# Mutating a nanobody against a Rho-binding antiterminator

The target is the Rho-binding antiterminator from Marinobacter: MSASNPSPATMSWTLQQRLQEYARAMKLAEIIYQDPNGQVCVVHGVIRDVLSRAGRDFVVLGKGQVVSADHIIMIDGERLTKE

The starting binder is a nanobody (VHH): EVQLLESGGGEVQPGGSLRLSCAASGFTISKSYMSWYRQAPGKQREWVSVITPSGSTVYAESVKGRFTISRDNAKNTLYLQMSSLRAEDTAVYYCAKINPSDDGPLTYWGQGTLVTVKP

Structure prediction before any mutation:
Amino acid sequence: MSASNPSPATMSWTLQQRLQEYARAMKLAEIIYQDPNGQVCVVHGVIRDVLSRAGRDFVVLGKGQVVSADHIIMIDGERLTKE
Amino acid sequence: EVQLLESGGGEVQPGGSLRLSCAASGFTISKSYMSWYRQAPGKQREWVSVITPSGSTVYAESVKGRFTISRDNAKNTLYLQMSSLRAEDTAVYYCAKINPSDDGPLTYWGQGTLVTVKP
Repeated sequence: MSASNPSPATMSWTLQQRLQEYARAMKLAEIIYQDPNGQVCVVHGVIRDVLSRAGRDFVVLGKGQVVSADHIIMIDGERLTKE
Repeated sequence: EVQLLESGGGEVQPGGSLRLSCAASGFTISKSYMSWYRQAPGKQREWVSVITPSGSTVYAESVKGRFTISRDNAKNTLYLQMSSLRAEDTAVYYCAKINPSDDGPLTYWGQGTLVTVKP
């Protein structure tokens, strides 16, 4: 199921759809991302929501952390590719 | 006690290759999230690559296709194979162990090894 905008500036339809599926399922995942200081963080948790603001996409994690989709490195061993 | 000891740095010409090693003790590298970072003079430390316990690897865009992270579980050692080196790769390279944490990064660092790519 596609997102509302087929050519977003920062995230592909495929990537956005995959993140939405994780959020809908409340799936516990291995999530690797960079914090604002550039350090790599590893969380075993859920994606609660996927938000779009001002042309940028964000992921809300289980403890309420908000991470720019651009800073997510990998979910469950699969790289997040901006296409 | 977690210890990470980097080696293999040195001077190299542009286009050259170098392999960095990180001997780990106090934990099992194959069951850990291991990473390389680098810090150029006057800049903040930046992430280079990560390898997961399952063996998945990811690279920063600036090094993708040129660097390869790997490990030798029998030697409990992490590697970074660097090729097609450029002047902008000059930095101190750090081995790191990353522990999962809901409250932000939990990272153990090595001492670093210097890589100099001649201009």

The site lies mostly on the target's strands. The nanobody's CDR1 meets target Glu30, Ile32, Val42 and His44, while CDR2 lies against target Ile73, Met74 and Arg79. CDR3 follows target residues Gln39 to Val42 and reaches Lys63, and framework residues Tyr37 and Trp47 cover target Val40.

Every structure and outcome here is computed, and none is measured. Numbering is sequential along each chain, without an antibody scheme. Each candidate is made from, and compared with, the parent sequence, meaning the best nanobody so far.

1. The first candidate combines S56G and L106I. Ser56 in CDR2 rests against target Met74, while Leu106 in CDR3 has no lasting contact. The candidate is predicted to bind better and becomes the parent sequence. Gly56 only grazes Met74 and Ile106 stays off the target, so the contacts do not explain the gain.

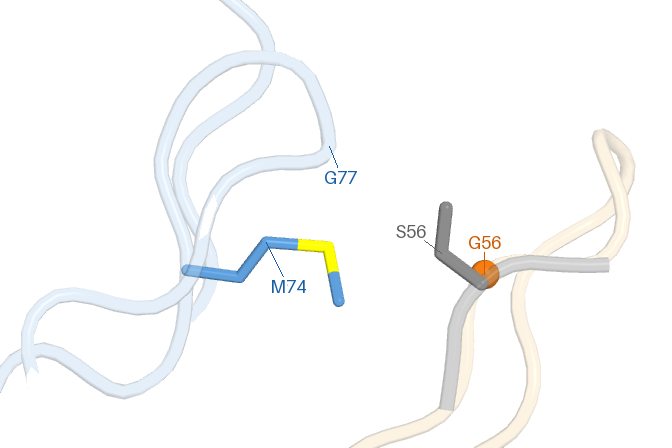
S56G beside target Met74 and Gly77, with the old side chain gray, the new one orange and target residues blue. Here and below, any dashes link polar atoms that lie close in one sampled model; some don't hold up in repeat predictions, and the text doesn't count them.

2. P100Q and D102L alter CDR3, where Pro100 lies against target Val42 and His44, and Asp102 against target Lys63. The modelled interaction gets much weaker. Both replacements merely brush those partners, and binder Pro105 leaves target Gln39. Losing proline's rigidity, the negative charge beside lysine, or both may be responsible.

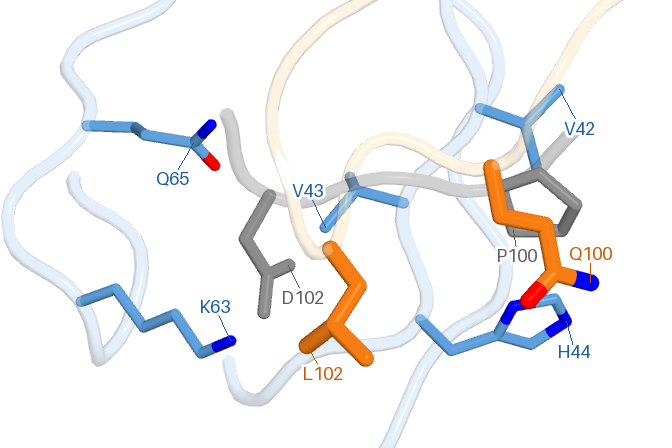
P100Q and D102L with target Val42, Val43, His44, Lys63 and Gln65.

3. Y33H comes with S101I. Binder Tyr33 hydrogen-bonds to target Glu30 and His44 and covers Ile32 and Val42; Ser101 pairs backbone to backbone with that valine. This is a far poorer predicted binder. The shorter His33 lacks the bond to His44. Ile101 keeps the backbone pairing, but binder Asp102 and Pro105 lose their packing, so either mutation could be costly.

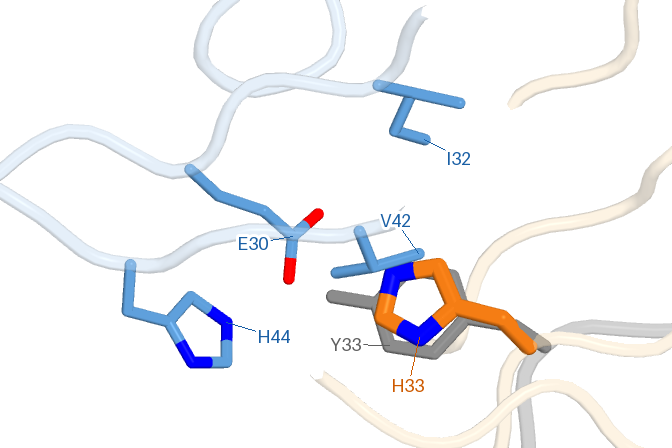
Y33H among target Glu30, Ile32, Val42 and His44.

4. P100Y and S101F put aromatic rings in place of the proline and serine that meet target Val42. Predicted binding is much worse. Tyr100 still covers target Val42 and His44, but Phe101 leans on target Gln65 and the backbone bond is gone. Two large rings probably keep the loop from lying closely along the strand.

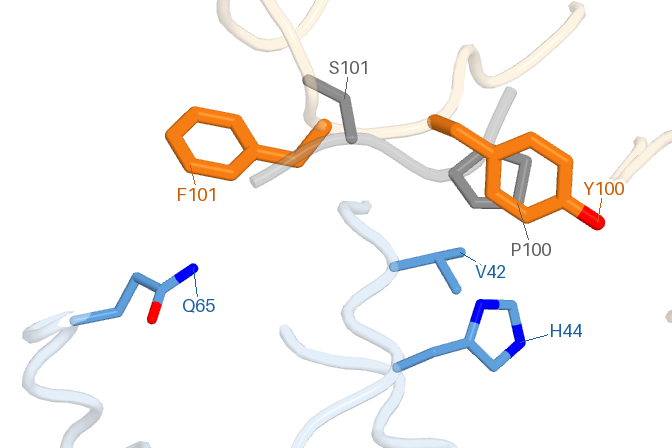
S101F and P100Y near target Val42, His44 and Gln65.

5. Y33I and D102T replace the tyrosine bonded to target Glu30 and His44 and the aspartate beside target Lys63. The candidate is predicted to bind far worse. It cannot be placed reliably on the target, so its contacts are unknown. Isoleucine's side chain cannot supply tyrosine's hydrogen bonds, which may contribute.

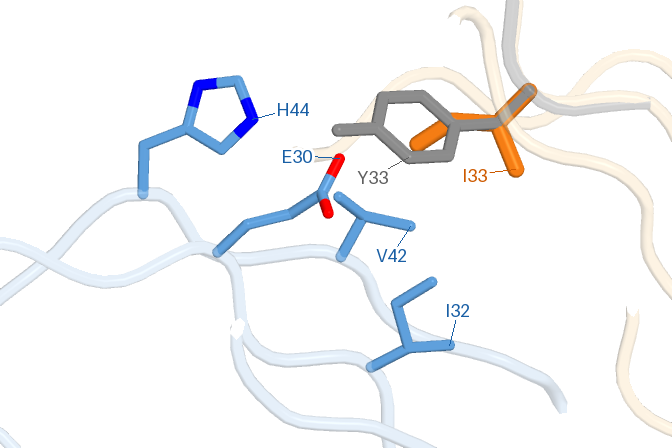
Y33I laid onto the parent's pose, with target Glu30, Ile32, Val42 and His44.

6. T57Y is paired with S101I. Thr57 in CDR2 skims target Met74 and Arg79, and Ser101 bonds to the backbone of target Val42. The modelled interaction weakens. Tyr57 adds no firm contact. Ile101 keeps the backbone bond, but binder Asp102 and Pro105 lose their packing as in candidate 3, suggesting that isoleucine displaces its loop neighbours.

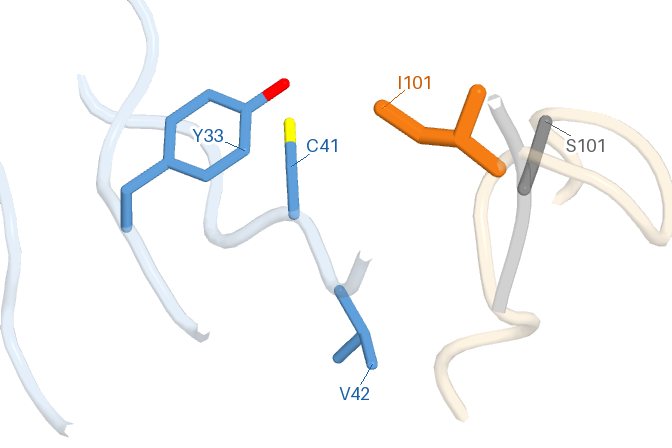
S101I with the target's Tyr33, Cys41 and Val42.

7. V58T and D102Y change a valine lying against target Ile73, Met74 and Arg79, and the aspartate at target Lys63. Predicted binding is about the same, and the parent sequence stays. Thr58 keeps valine's partners, while Tyr102 spreads over target Val43, Gly62, Lys63 and Gln65, bonding to the last through its backbone. More contact need not mean a better design.

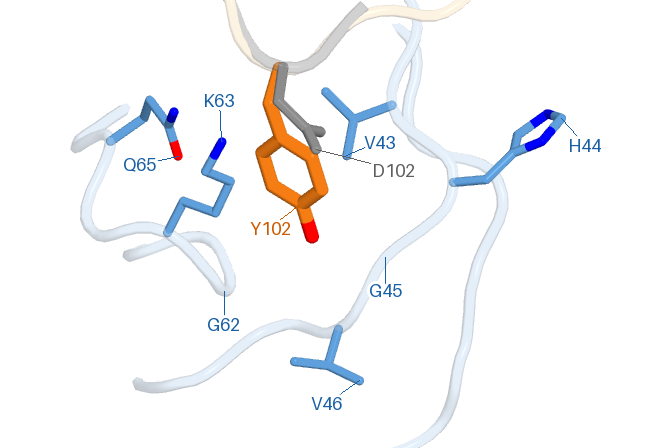
D102Y amid target residues including Val43, Gly62, Lys63 and Gln65.

8. V58A alone trims the valine that meets target Ile73, Met74 and Arg79. The result is a better predicted binder and the new parent sequence. Ala58 gives up Ile73 but keeps the other two, and framework Trp47 now reaches target Gln34. A smaller side chain may let the neighbouring surfaces settle together.

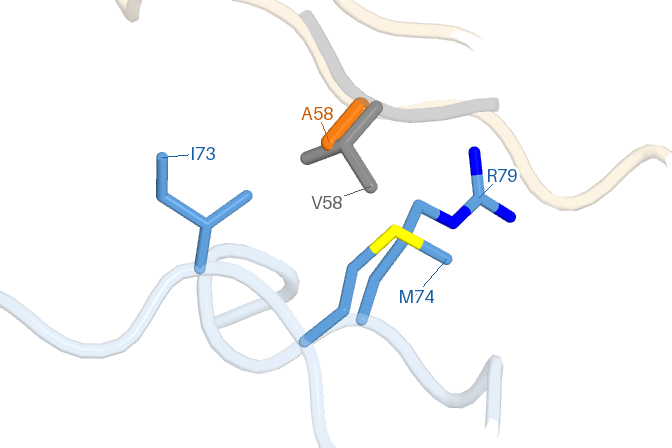
V58A against target Ile73, Met74 and Arg79.

9. G104L and P105E fall late in CDR3, where Gly104 grazes target Cys41 and Pro105 rests on target Gln39 and Cys41. The modelled interaction becomes far weaker. Neither new residue holds a contact, and binder Asp102 loses the salt bridge it makes to target Lys63 in the parent. Glycine and proline probably support a loop shape that their replacements cannot.

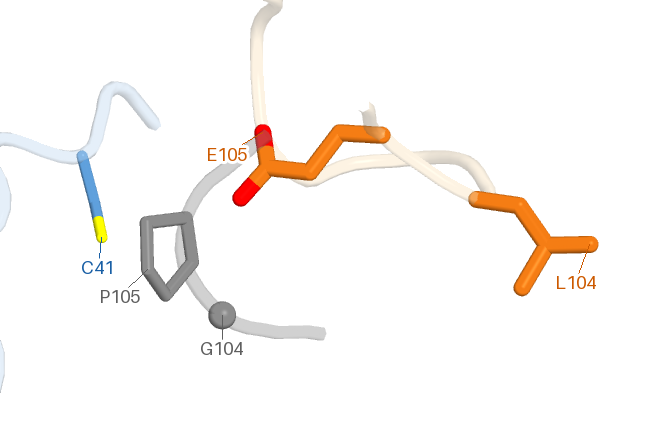
P105E and G104L near target Cys41, with the parent laid onto the new pose.

10. T52W and P100W introduce tryptophans where Thr52 meets target Met74 and Pro100 meets target Val42 and His44. This candidate is predicted to bind much worse. No dependable arrangement of the complex emerges, so crowding by either large ring is only a possible explanation.

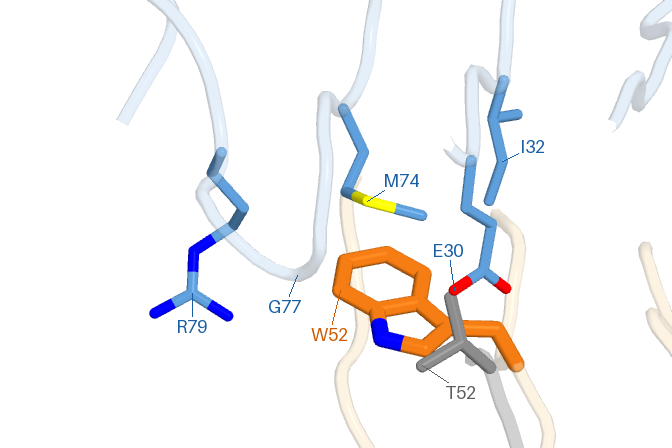
T52W with target Glu30, Ile32, Met74, Gly77 and Arg79.

11. G56S restores serine where glycine brushes target Met74, and Y59E replaces a CDR2 tyrosine with no stable contact. The modelled interaction gets stronger, and both mutations enter the parent sequence. Ser56 now hydrogen-bonds to the backbone of target Gly77, Glu59 forms a salt bridge with target Arg79, and the backbone of binder Thr57 bonds to that arginine too. This polar network plausibly explains the gain, though neither mutation is tested alone.

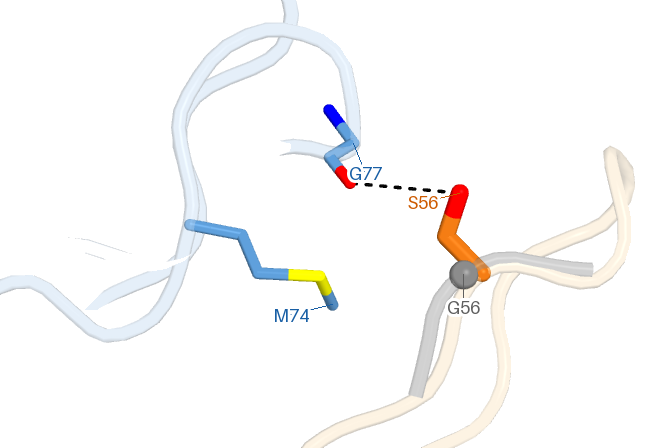
G56S beside target Met74 and Gly77.

12. P100T removes only the proline ring lying on target Val42 and His44. Predicted binding is worse. Thr100 retains Val42 but not His44, and binder Asp102 loses both its salt bridge to target Lys63 and a backbone bond to target Gln65. Proline seems to help position the residues that follow it.

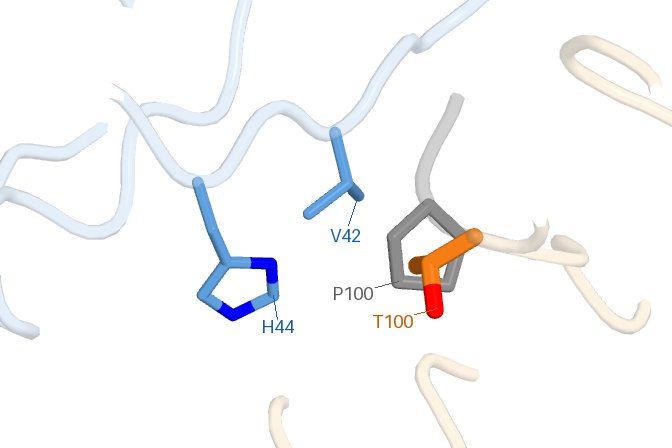
P100T next to target Val42 and His44.

13. S101V adds a branched side chain where serine pairs with the backbone of target Val42. The candidate is a poorer predicted binder. Val101 keeps that bond and touches target Val43, but binder Pro105 leaves target Gln39 and Cys41, and Asp102 loses its bond to target Gln65. As with isoleucine, local packing appears to come at the loop's expense.

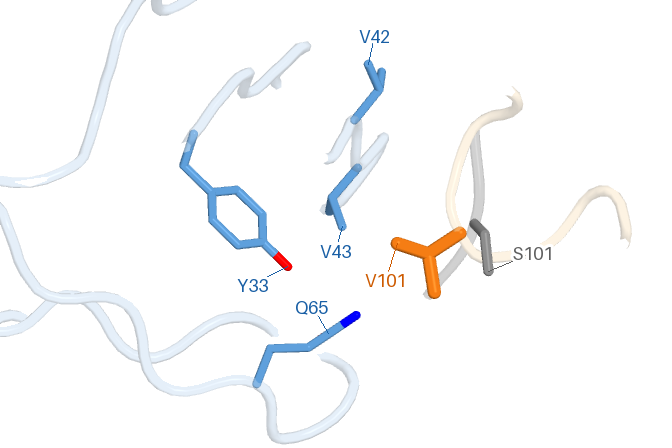
S101V with the target's Tyr33, Val42, Val43 and Gln65.

14. T107I changes a CDR3 threonine in faint contact with target Gln39. The modelled interaction is essentially unchanged, and the mutation is not kept. Ile107 settles against Gln39, but framework Tyr37 and Trp47 lose packing on target Val40 and Gln34, respectively. The gain and losses may cancel.

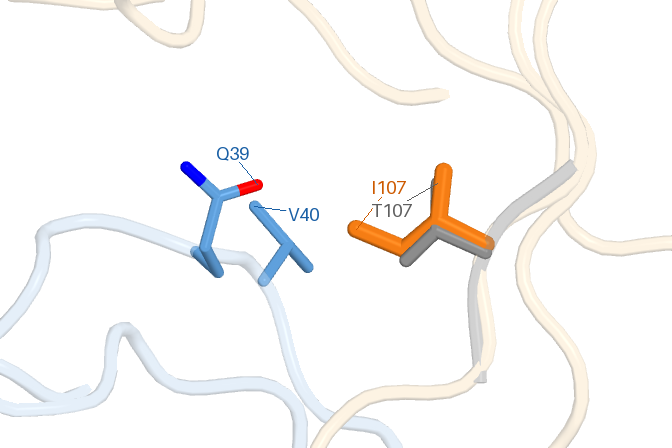
T107I near target Gln39 and Val40.

15. I29V shortens a CDR1 residue with no regular target contact, and G104P stiffens the glycine that skims target Cys41. The pair is predicted to bind worse. Neither replacement engages the target, and binder Asp102 loses its hold on target Lys63 and Gln65. Proline may bend CDR3 unfavorably, although an effect of Val29 cannot be excluded.

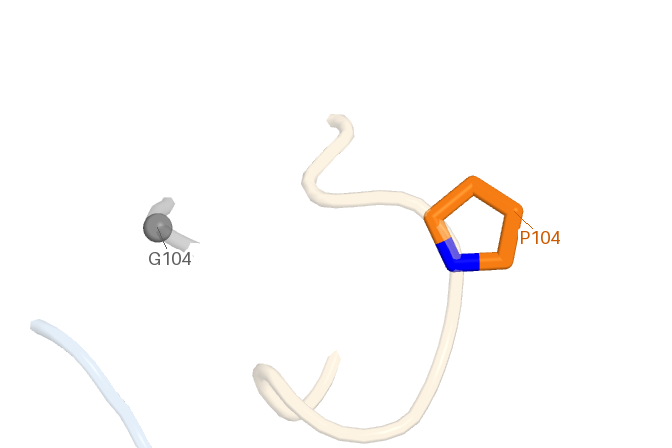
G104P, with the parent laid onto the new pose and no target residue close enough to draw.

16. A58I enlarges the alanine on target Met74 and Arg79, while D102A removes the charge paired with target Lys63. This makes a much poorer predicted binder. Ile58 reaches target Ile73, but binder Ser56 parts from target Gly77. Ala102 retains its packing and backbone bond without the salt bridge. Crowding in CDR2 and the missing charge could both matter.

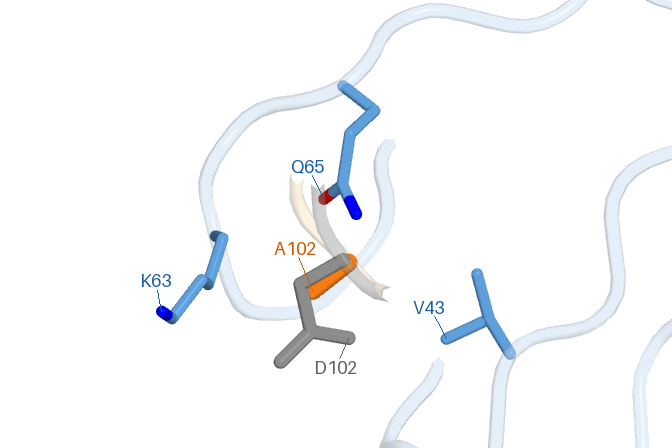
D102A with target Val43, Lys63 and Gln65.

17. P100F exchanges the proline on target Val42 and His44 for an aromatic residue. The modelled interaction gets weaker. Phe100 touches only Val42, and binder Asp102 loses its packing on target Lys63 and its bond to Gln65. Hydrophobic bulk apparently cannot substitute for proline's compact, constrained shape.

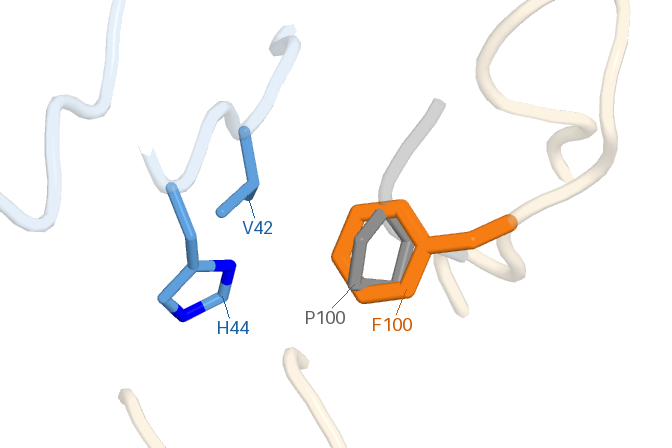
P100F by target Val42 and His44, with the parent laid onto the new pose.

18. S101R puts a long, charged residue at the serine bonded to target Val42. The candidate is predicted to bind worse. Arg101 makes no persistent contact, even through its backbone, and binder Pro105 leaves target Gln39. Arginine is probably hard to accommodate so close to the strand.

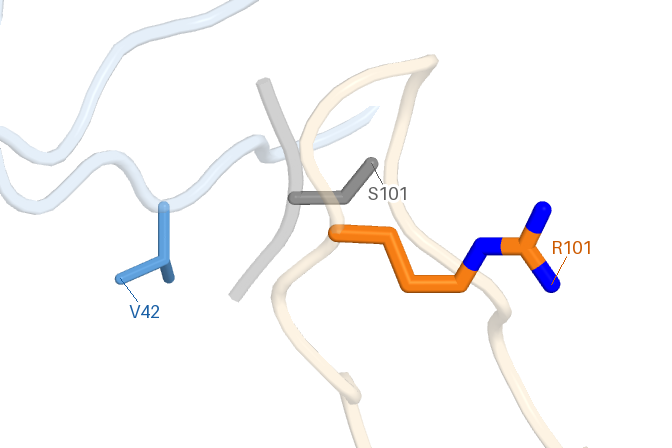
S101R beside target Val42.

19. S101G and D102R strip the side chain from the serine at target Val42 and reverse the charge facing target Lys63. Predicted binding weakens. Gly101 loses the backbone pairing, and Arg102 has a backbone hydrogen bond to Lys63 in place of the salt bridge. Extra flexibility and charge repulsion are both plausible causes.

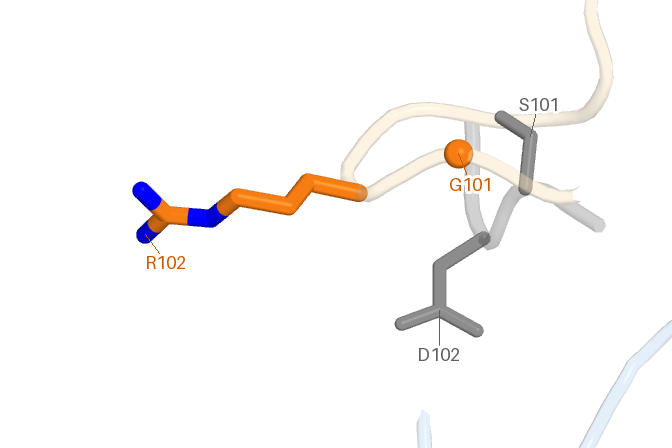
D102R and S101G, with the parent laid onto the new pose and no target residue near enough to show.

The best design is candidate 11, which differs from the start by V58A, Y59E and L106I and is predicted to bind far better: EVQLLESGGGEVQPGGSLRLSCAASGFTISKSYMSWYRQAPGKQREWVSVITPSGSTAEAESVKGRFTISRDNAKNTLYLQMSSLRAEDTAVYYCAKINPSDDGPITYWGQGTLVTVKP

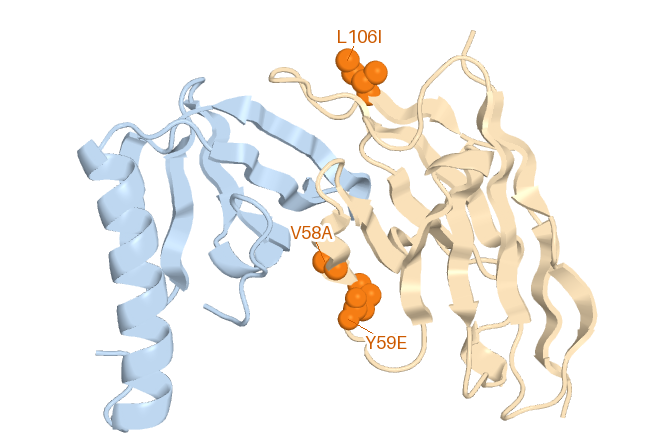
The final complex, with the target pale blue, the binder pale orange and side chains that differ from the start as orange spheres.

Against this target, the predictions favor a CDR3 shaped to follow the strand around target Val42. That means proline at binder position 100, a small serine at 101 for backbone pairing, and Gly104 and Pro105 beside target Cys41. Aspartate at 102 complements target Lys63, although tyrosine is tolerated alongside V58T. In CDR1, the favored Tyr33 links target Glu30 and His44, though its replacements are tested only in pairs. Binder Tyr37, Trp47 and Ile98 cover target Val40 and are never varied.

In CDR2, the predictions favor a small alanine at 58 against target Met74, with Ser56 and an acidic residue at 59 together engaging target Gly77 and Arg79. They disfavor replacing binder Pro100, putting branched or bulky residues at 101, and gaining one local contact at the cost of those the rest of CDR3 already makes.